Researcher: The target is kinesin light chain from Lygus hesperus.

Target sequence: MACAKEEMGEYIEMKTLLLESLAVHEQKFTAKHAKVGRVLLQLTRAHGYCNEPEAQLRTAERALGIIQGHCGPTHLQTTNAMMAVADAYGANRDVHRQLQLAQHVMERL

Starting minibinder sequence: SPIAKIFLFTRLLILLLRILKFIKNDGKNFKKIVTSLARMVEKLEKKLRKNGFPTKKAVKIFKKFMKKAKKKR

Backbone model:
Amino acid sequence: MACAKEEMGEYIEMKTLLLESLAVHEQKFTAKHAKVGRVLLQLTRAHGYCNEPEAQLRTAERALGIIQGHCGPTHLQTTNAMMAVADAYGANRDVHRQLQLAQHVMERL
Amino acid sequence: SPIAKIFLFTRLLILLLRILKFIKNDGKNFKKIVTSLARMVEKLEKKLRKNGFPTKKAVKIFKKFMKKAKKKR
Repeated sequence: MACAKEEMGEYIEMKTLLLESLAVHEQKFTAKHAKVGRVLLQLTRAHGYCNEPEAQLRTAERALGIIQGHCGPTHLQTTNAMMAVADAYGANRDVHRQLQLAQHVMERL
Repeated sequence: SPIAKIFLFTRLLILLLRILKFIKNDGKNFKKIVTSLARMVEKLEKKLRKNGFPTKKAVKIFKKFMKKAKKKR
């Protein structure tokens, strides 16, 4: 239990740093820059650890759009972003969309 | 990169196990989901074996969860 509280504090701090990094990247680059997409994937994981499923999904979908736009629909980076969206659907209890996306990912591997 | 594919296969297997663990039986949707999961695990096992990765333990674990999910009907 003490380890779980310490880990939650670390996840919240990580999320805070990633939000700050995102703000800097959005100011310095466009909102659709590839580096913004990568920060959004890290932030998606942070939202998951902090049990924030709606933010997790919103962030993951934004990351996927950016990464797919830069790498195309078949790149491994795009596939990794799709897995993050699938994880986010699961966190939001949308099993149908989660399964559809997981099936799509597997067919492309 | 083969290493990147291994990570994606493993994440996909973990995701499928998570769906199976928490799925609730709602009749027709449950049966459809379980059938899709079984098909996906079979395809994933074949791809992992083609790449020289051991799959027996992962498949055994998945089959155990499949039996448990059917029992809760």

Modeller: All structures and effects on binding here come from computer predictions, not laboratory measurements.

Researcher: I'm thinking about I33->Y + K47->Y for the binder. Is it worth it?

Modeller: Not for binding; little change is expected. In helix 2, Y33 reaches beyond target L99 to V95 and H96, but Y47 loses lysine's hydrogen bonds to the target backbone at M106 and L109. These may cancel out, and the starting design stays.

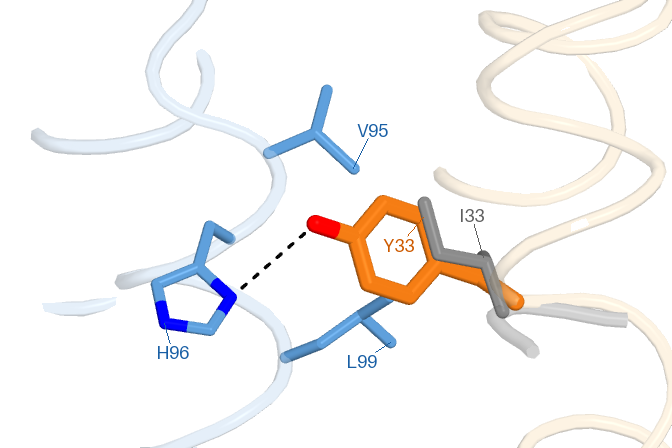
I33->Y beside target V95, H96 and L99, with the old side chain gray, the new orange and target residues blue. Only one of the repeated predictions is pictured each time, with dashes for its possible hydrogen bonds; the text follows the consensus of the predictions, so the two can differ.

Researcher: Is L15->K + L44->M predicted to be the better binder?

Modeller: No, it is predicted worse and is dropped. Binder L15 in helix 1 rests against target M83 and A86, while L44 in helix 2 grazes target M106. The new placement is uncertain, so a penalty for burying lysine's charge is only a guess.

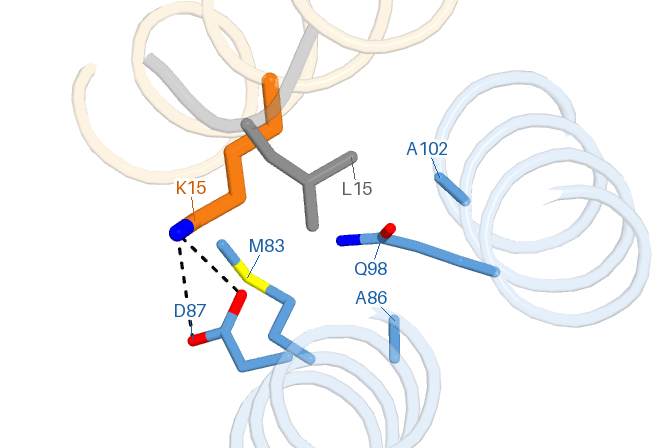
L15->K near target M83, A86 and D87.

Researcher: What is the expected outcome of L15->V + P54->D?

Modeller: Binding is probably unchanged, so neither is kept. The shorter V15 still meets target M83 and trades A86 for Q98, suggesting leucine is dispensable. Binder loop position 54 has no lasting contact either way.

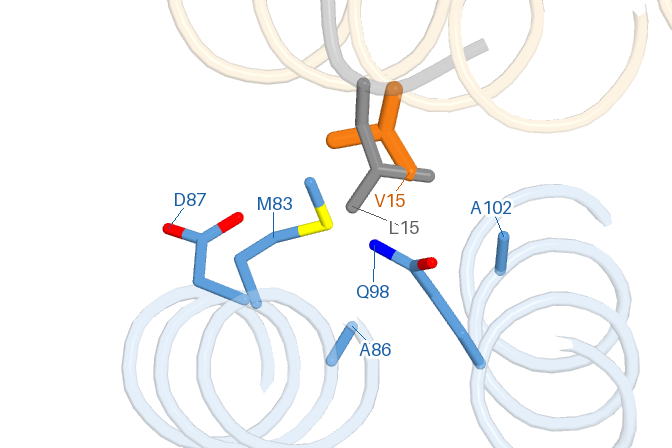
L15->V near target M83, A86 and Q98.

Researcher: Would ordering A4->L + F7->E give me a better binder?

Modeller: Yes, a better one is predicted, and both edits carry forward. In helix 1, A4 only brushes target L76, whereas leucine fits against L76 and N80. Neither F7 nor E7 engages the target, so leucine's reach is the likelier cause, though it is not isolated.

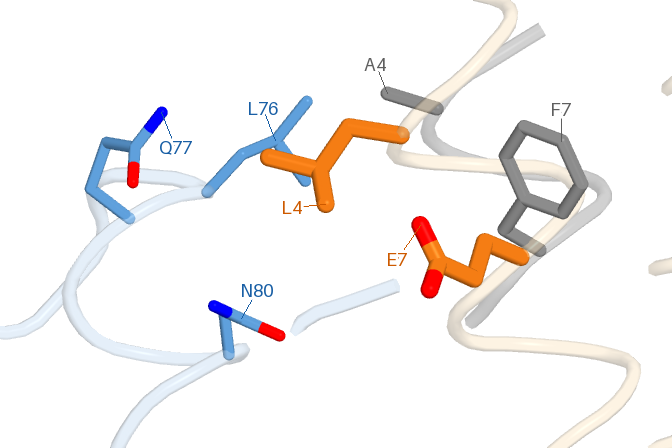
A4->L + F7->E with target L76, Q77 and N80.

Researcher: Is S36->T + K72->R likely to harm binding?

Modeller: No, it is predicted to help, and becomes the best design so far. These positions, in helices 2 and 3, make no stable target contact before or after, so the contacts don't explain the gain.

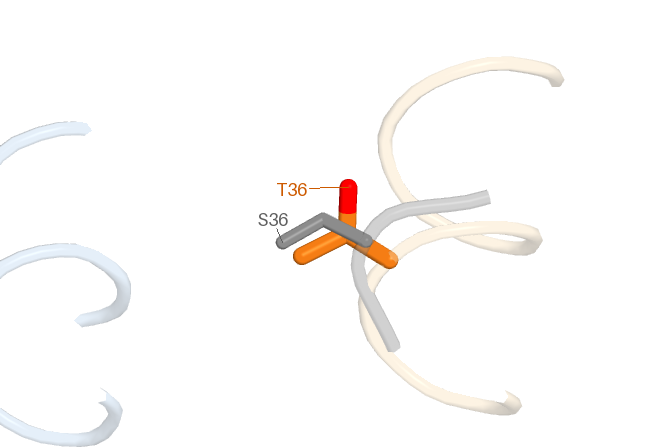
S36->T, with no target residue close enough to draw.

Researcher: Could you help me understand how L4->Y + R39->E affects recognition of the target?

Modeller: Predicted recognition suffers greatly, so both are discarded. Y4 keeps leucine's contact with target L76 and adds a hydrogen bond to its backbone, while position 39 in helix 2 stays off the interface. The contacts leave this loss unexplained.

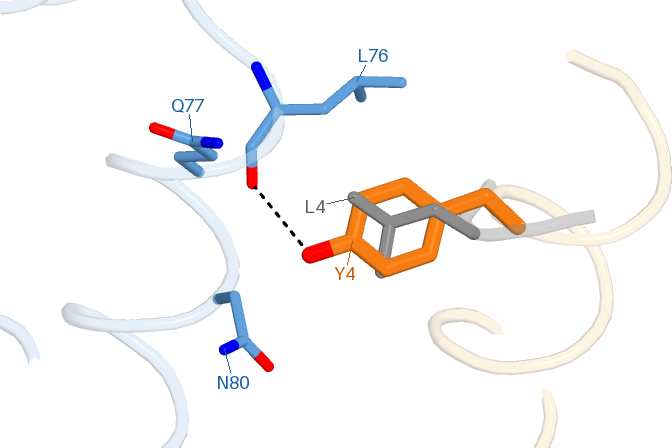
L4->Y beside target L76, Q77 and N80.

Researcher: Is L15->A + R18->H worth making?

Modeller: Probably, yes. A gain in binding is predicted, and both helix 1 edits are kept. Alanine gives up most of leucine's packing on target M83, A86 and Q98. Where R18 only skims target D87, H18 lies against G90 and hydrogen-bonds to Q98. Binder I19 and I23 also gain target V95 and H96, respectively. Smaller side chains may let this end of the helix settle closer.

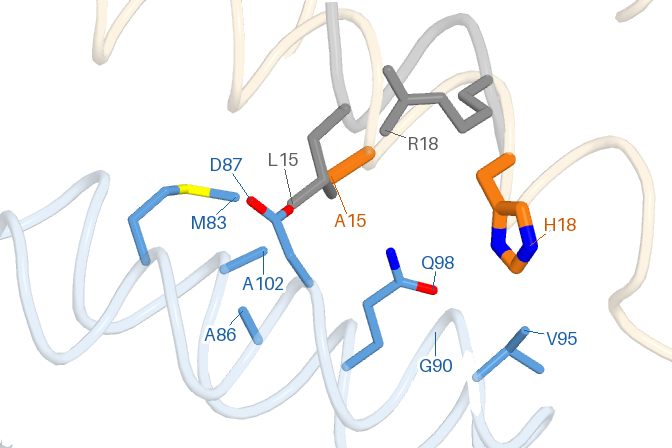
L15->A + R18->H among target M83, D87, G90 and Q98.

Researcher: Is I33->Y + N51->Q predicted to beat the best design so far?

Modeller: No, it is predicted far worse and is set aside. Y33 firms up isoleucine's faint contact with target L99, and position 51, also in helix 2, remains unengaged. Binder F9 loses target L109 and binder I23 loses target H96, which may outweigh the new packing.

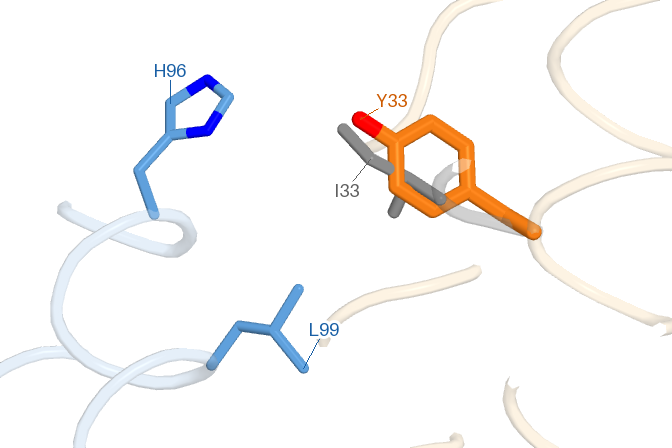
I33->Y beside target H96 and L99.

Researcher: What should I expect from I33->Y + M40->L?

Modeller: Diminished binding is expected, so neither stays. Y33 packs against target H96 and L99 and hydrogen-bonds to H96, but binder I23 loses that histidine. In helix 2, L40 keeps target Q103 and loses M106, perhaps lacking methionine's reach.

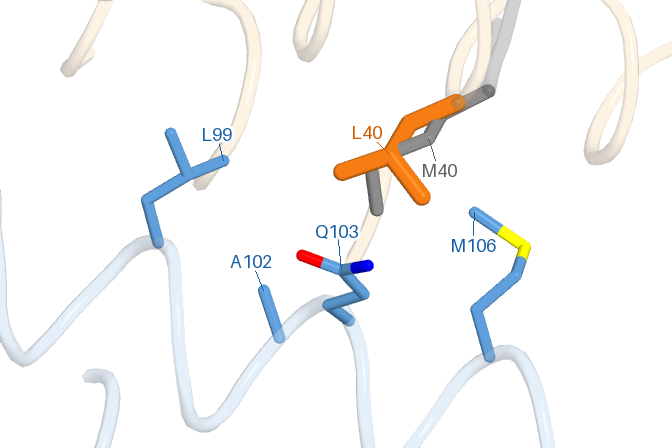
M40->L near target L99, Q103 and M106.

Researcher: Would I get a better binder by ordering N51->Q + K63->R?

Modeller: No, a worse one is predicted, and it is not adopted. Neither position, in helices 2 and 3, holds the target before or after. Binder F9, I19 and I23 lose contacts, but why such conservative, distant edits would cause that is unclear.

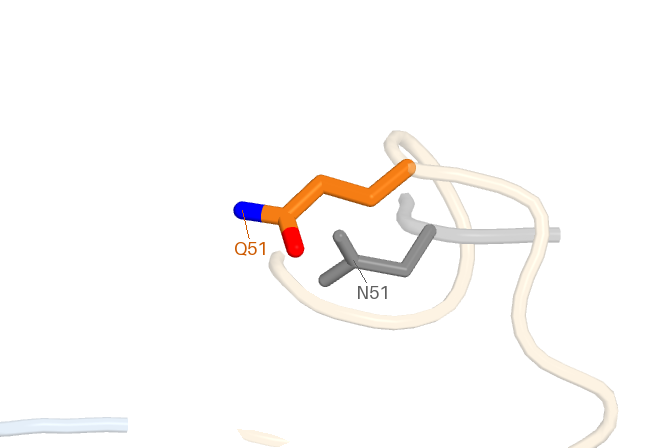
N51->Q, with the old binder overlaid on the new pose and no target residue near enough to draw.

Researcher: Is H18->Q + I33->Y likely to be harmful?

Modeller: Yes, weaker binding is predicted, so both are dropped. Q18 barely reaches target Q98, losing histidine's hydrogen bond there and its packing on G90. Y33 spreads over target V95, H96 and L99, apparently without compensating.

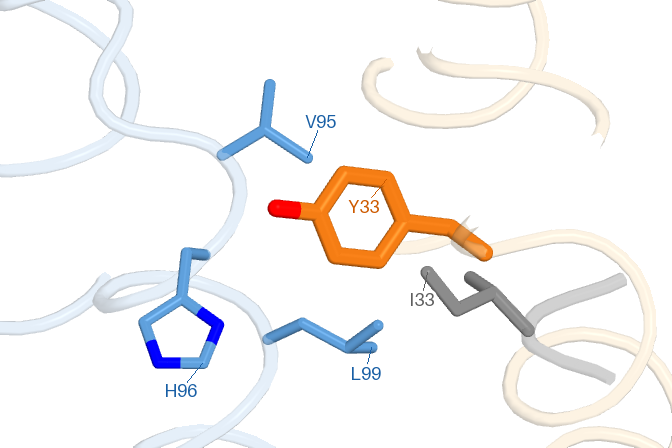
I33->Y against target V95, H96 and L99.

Researcher: I wonder how L12->I + I33->A affects recognition.

Modeller: It suffers in the prediction, and neither edit is retained. L12 in helix 1 sits among target M83, A102, V105 and M106, while isoleucine, branching nearer the backbone, keeps only V105 and M106. A33 loses even the light touch on target H96 and L99. Either loss could contribute.

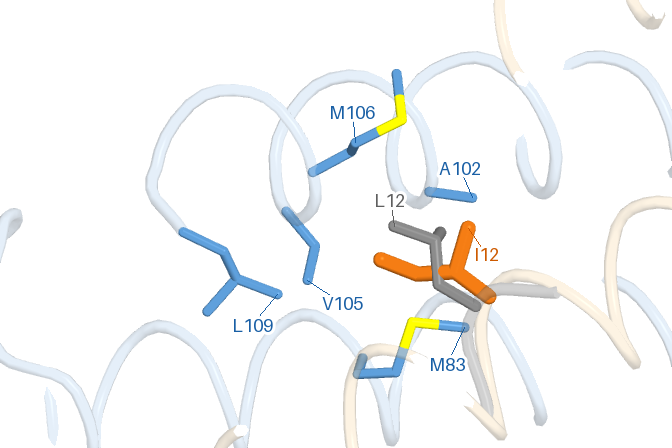
L12->I among target M83, A102, V105 and M106.

Researcher: I'm considering L4->F + K43->I. Is it worthwhile?

Modeller: Not for binding; no real change is expected, so the best design so far stands. F4 covers target L76 and N80 as leucine does. In helix 2, I43 meets target M106 as lysine does, suggesting that contact needs only a hydrocarbon surface.

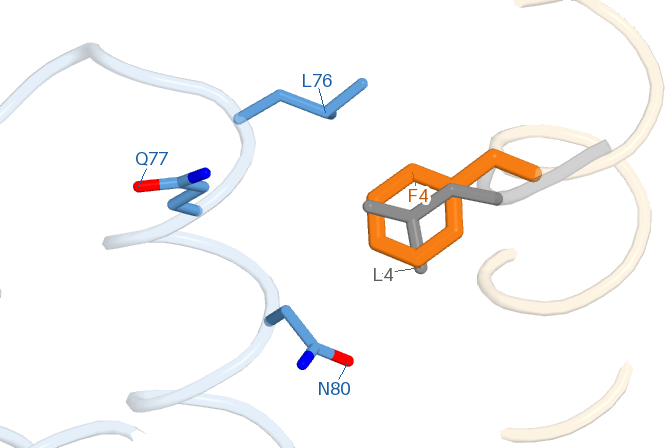
L4->F beside target L76, Q77 and N80.

Researcher: Is F9->I + I23->N predicted to bind better?

Modeller: No, it is predicted much worse and is discarded. Position 9 in helix 1 still meets target L109. In the loop, I23 covers target V95 and H96, whereas polar asparagine just grazes V95. Binder H18 also loses target G90 and Q98, so this end of the interface may be loosening.

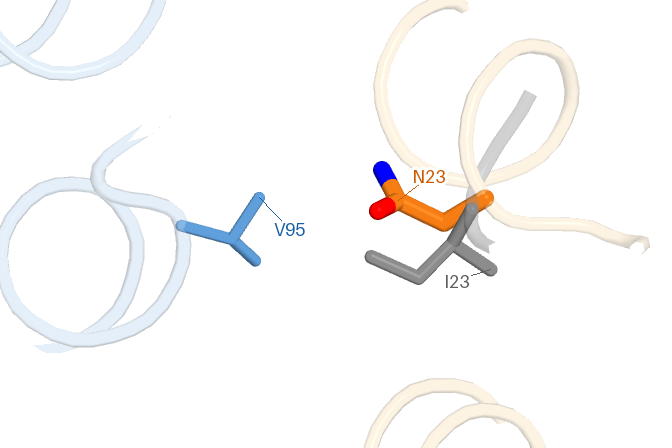
I23->N near target V95, with the old binder overlaid on the new pose.

Researcher: What binding outcome is expected for F9->L + H18->I?

Modeller: Sharply diminished binding is expected, so neither carries forward. L9 preserves the contact with target L109. Isoleucine's side chain cannot replace histidine's hydrogen bond to target Q98 and also leaves G90, making position 18 the likelier cause.

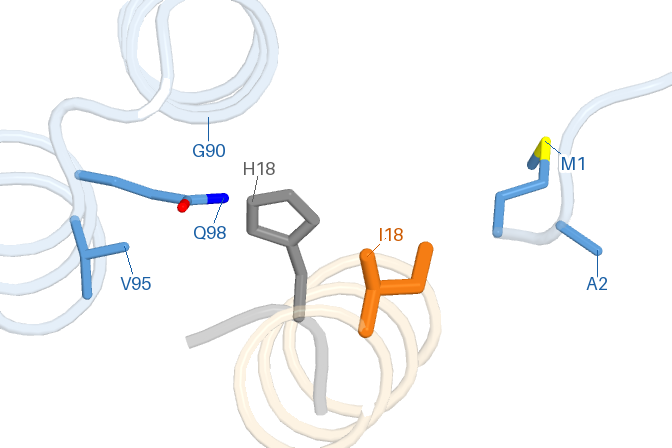
H18->I near target G90, V95 and Q98.

Researcher: Would ordering R11->M + A15->S improve on what I have?

Modeller: No, a far worse binder is predicted, and it is set aside. R11 in helix 1 hydrogen-bonds to target N80, forms a salt bridge with D87 and leans on M83. Uncharged methionine keeps only the packing. S15 turns alanine's faint contact with target Q98 into a hydrogen bond, seemingly too little in return.

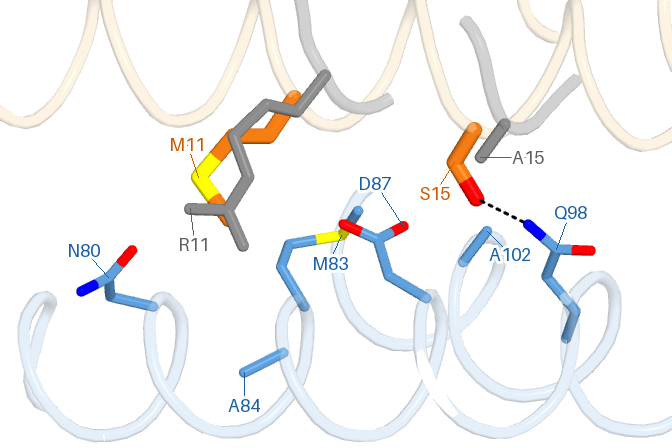
R11->M + A15->S with target N80, M83, D87 and Q98.

Researcher: Is H18->K + I19->V likely to hurt binding?

Modeller: Yes, it is predicted to hurt, so neither is kept. K18 loses histidine's hold on target G90 and Q98. Next along helix 1, the shorter V19 retains target V95 but loses Q98 and L99. Either could weaken the fit.

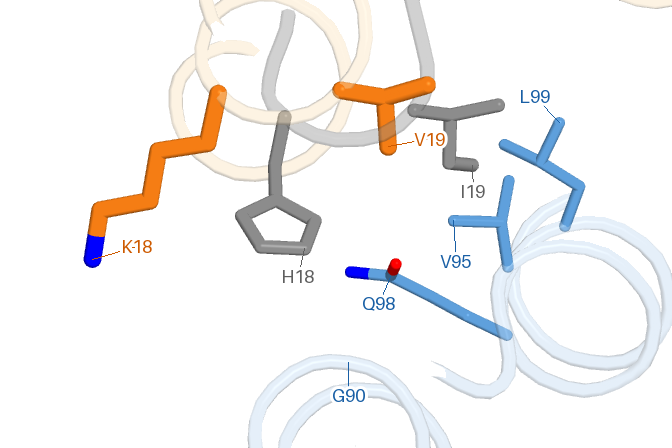
H18->K + I19->V with target G90, V95, Q98 and L99.

Researcher: Which design is best overall?

Modeller: The one carrying A4->L + F7->E + L15->A + R18->H + S36->T + K72->R. It is predicted to bind far better than the start, with a confidently modelled interface.

Its sequence is: SPILKIELFTRLLIALLHILKFIKNDGKNFKKIVTTLARMVEKLEKKLRKNGFPTKKAVKIFKKFMKKAKKRR

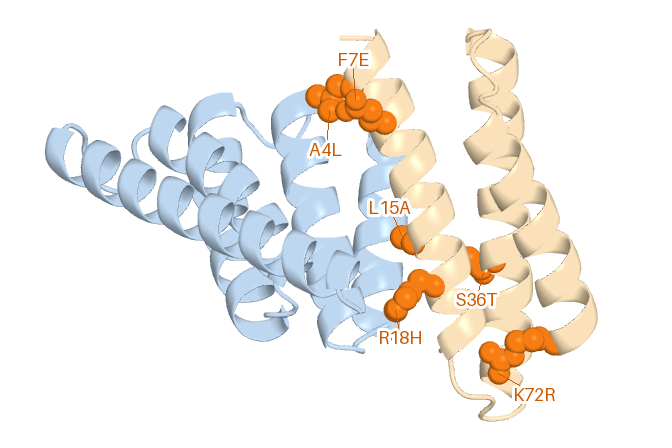
The final complex, with the target pale blue, the binder pale orange and side chains changed from the start as orange spheres.

Researcher: What does this target want from a binder?

Modeller: The predictions favor a hydrophobic face with well-placed polar anchors. Binder position 4 suits leucine or phenylalanine against target L76 and N80, with binder L8 alongside and F9 on target L109. Binder L12 fills the patch around target M83 and M106, while I19 and I23 cover the target's V95 to L99 stretch. From helix 2, M40, K43 and L44 surround target M106, and K47 bonds to the target backbone at L109.

The favored anchors are binder R11, pairing with target N80 and D87, and binder H18, bonding to target Q98, accompanied by a small alanine at binder position 15.

The predictions argue against replacing those anchors, shortening I19 or making position 23 polar, although paired edits leave individual contributions uncertain. Tyrosine at binder position 33 adds contacts, yet no design containing it improves predicted binding.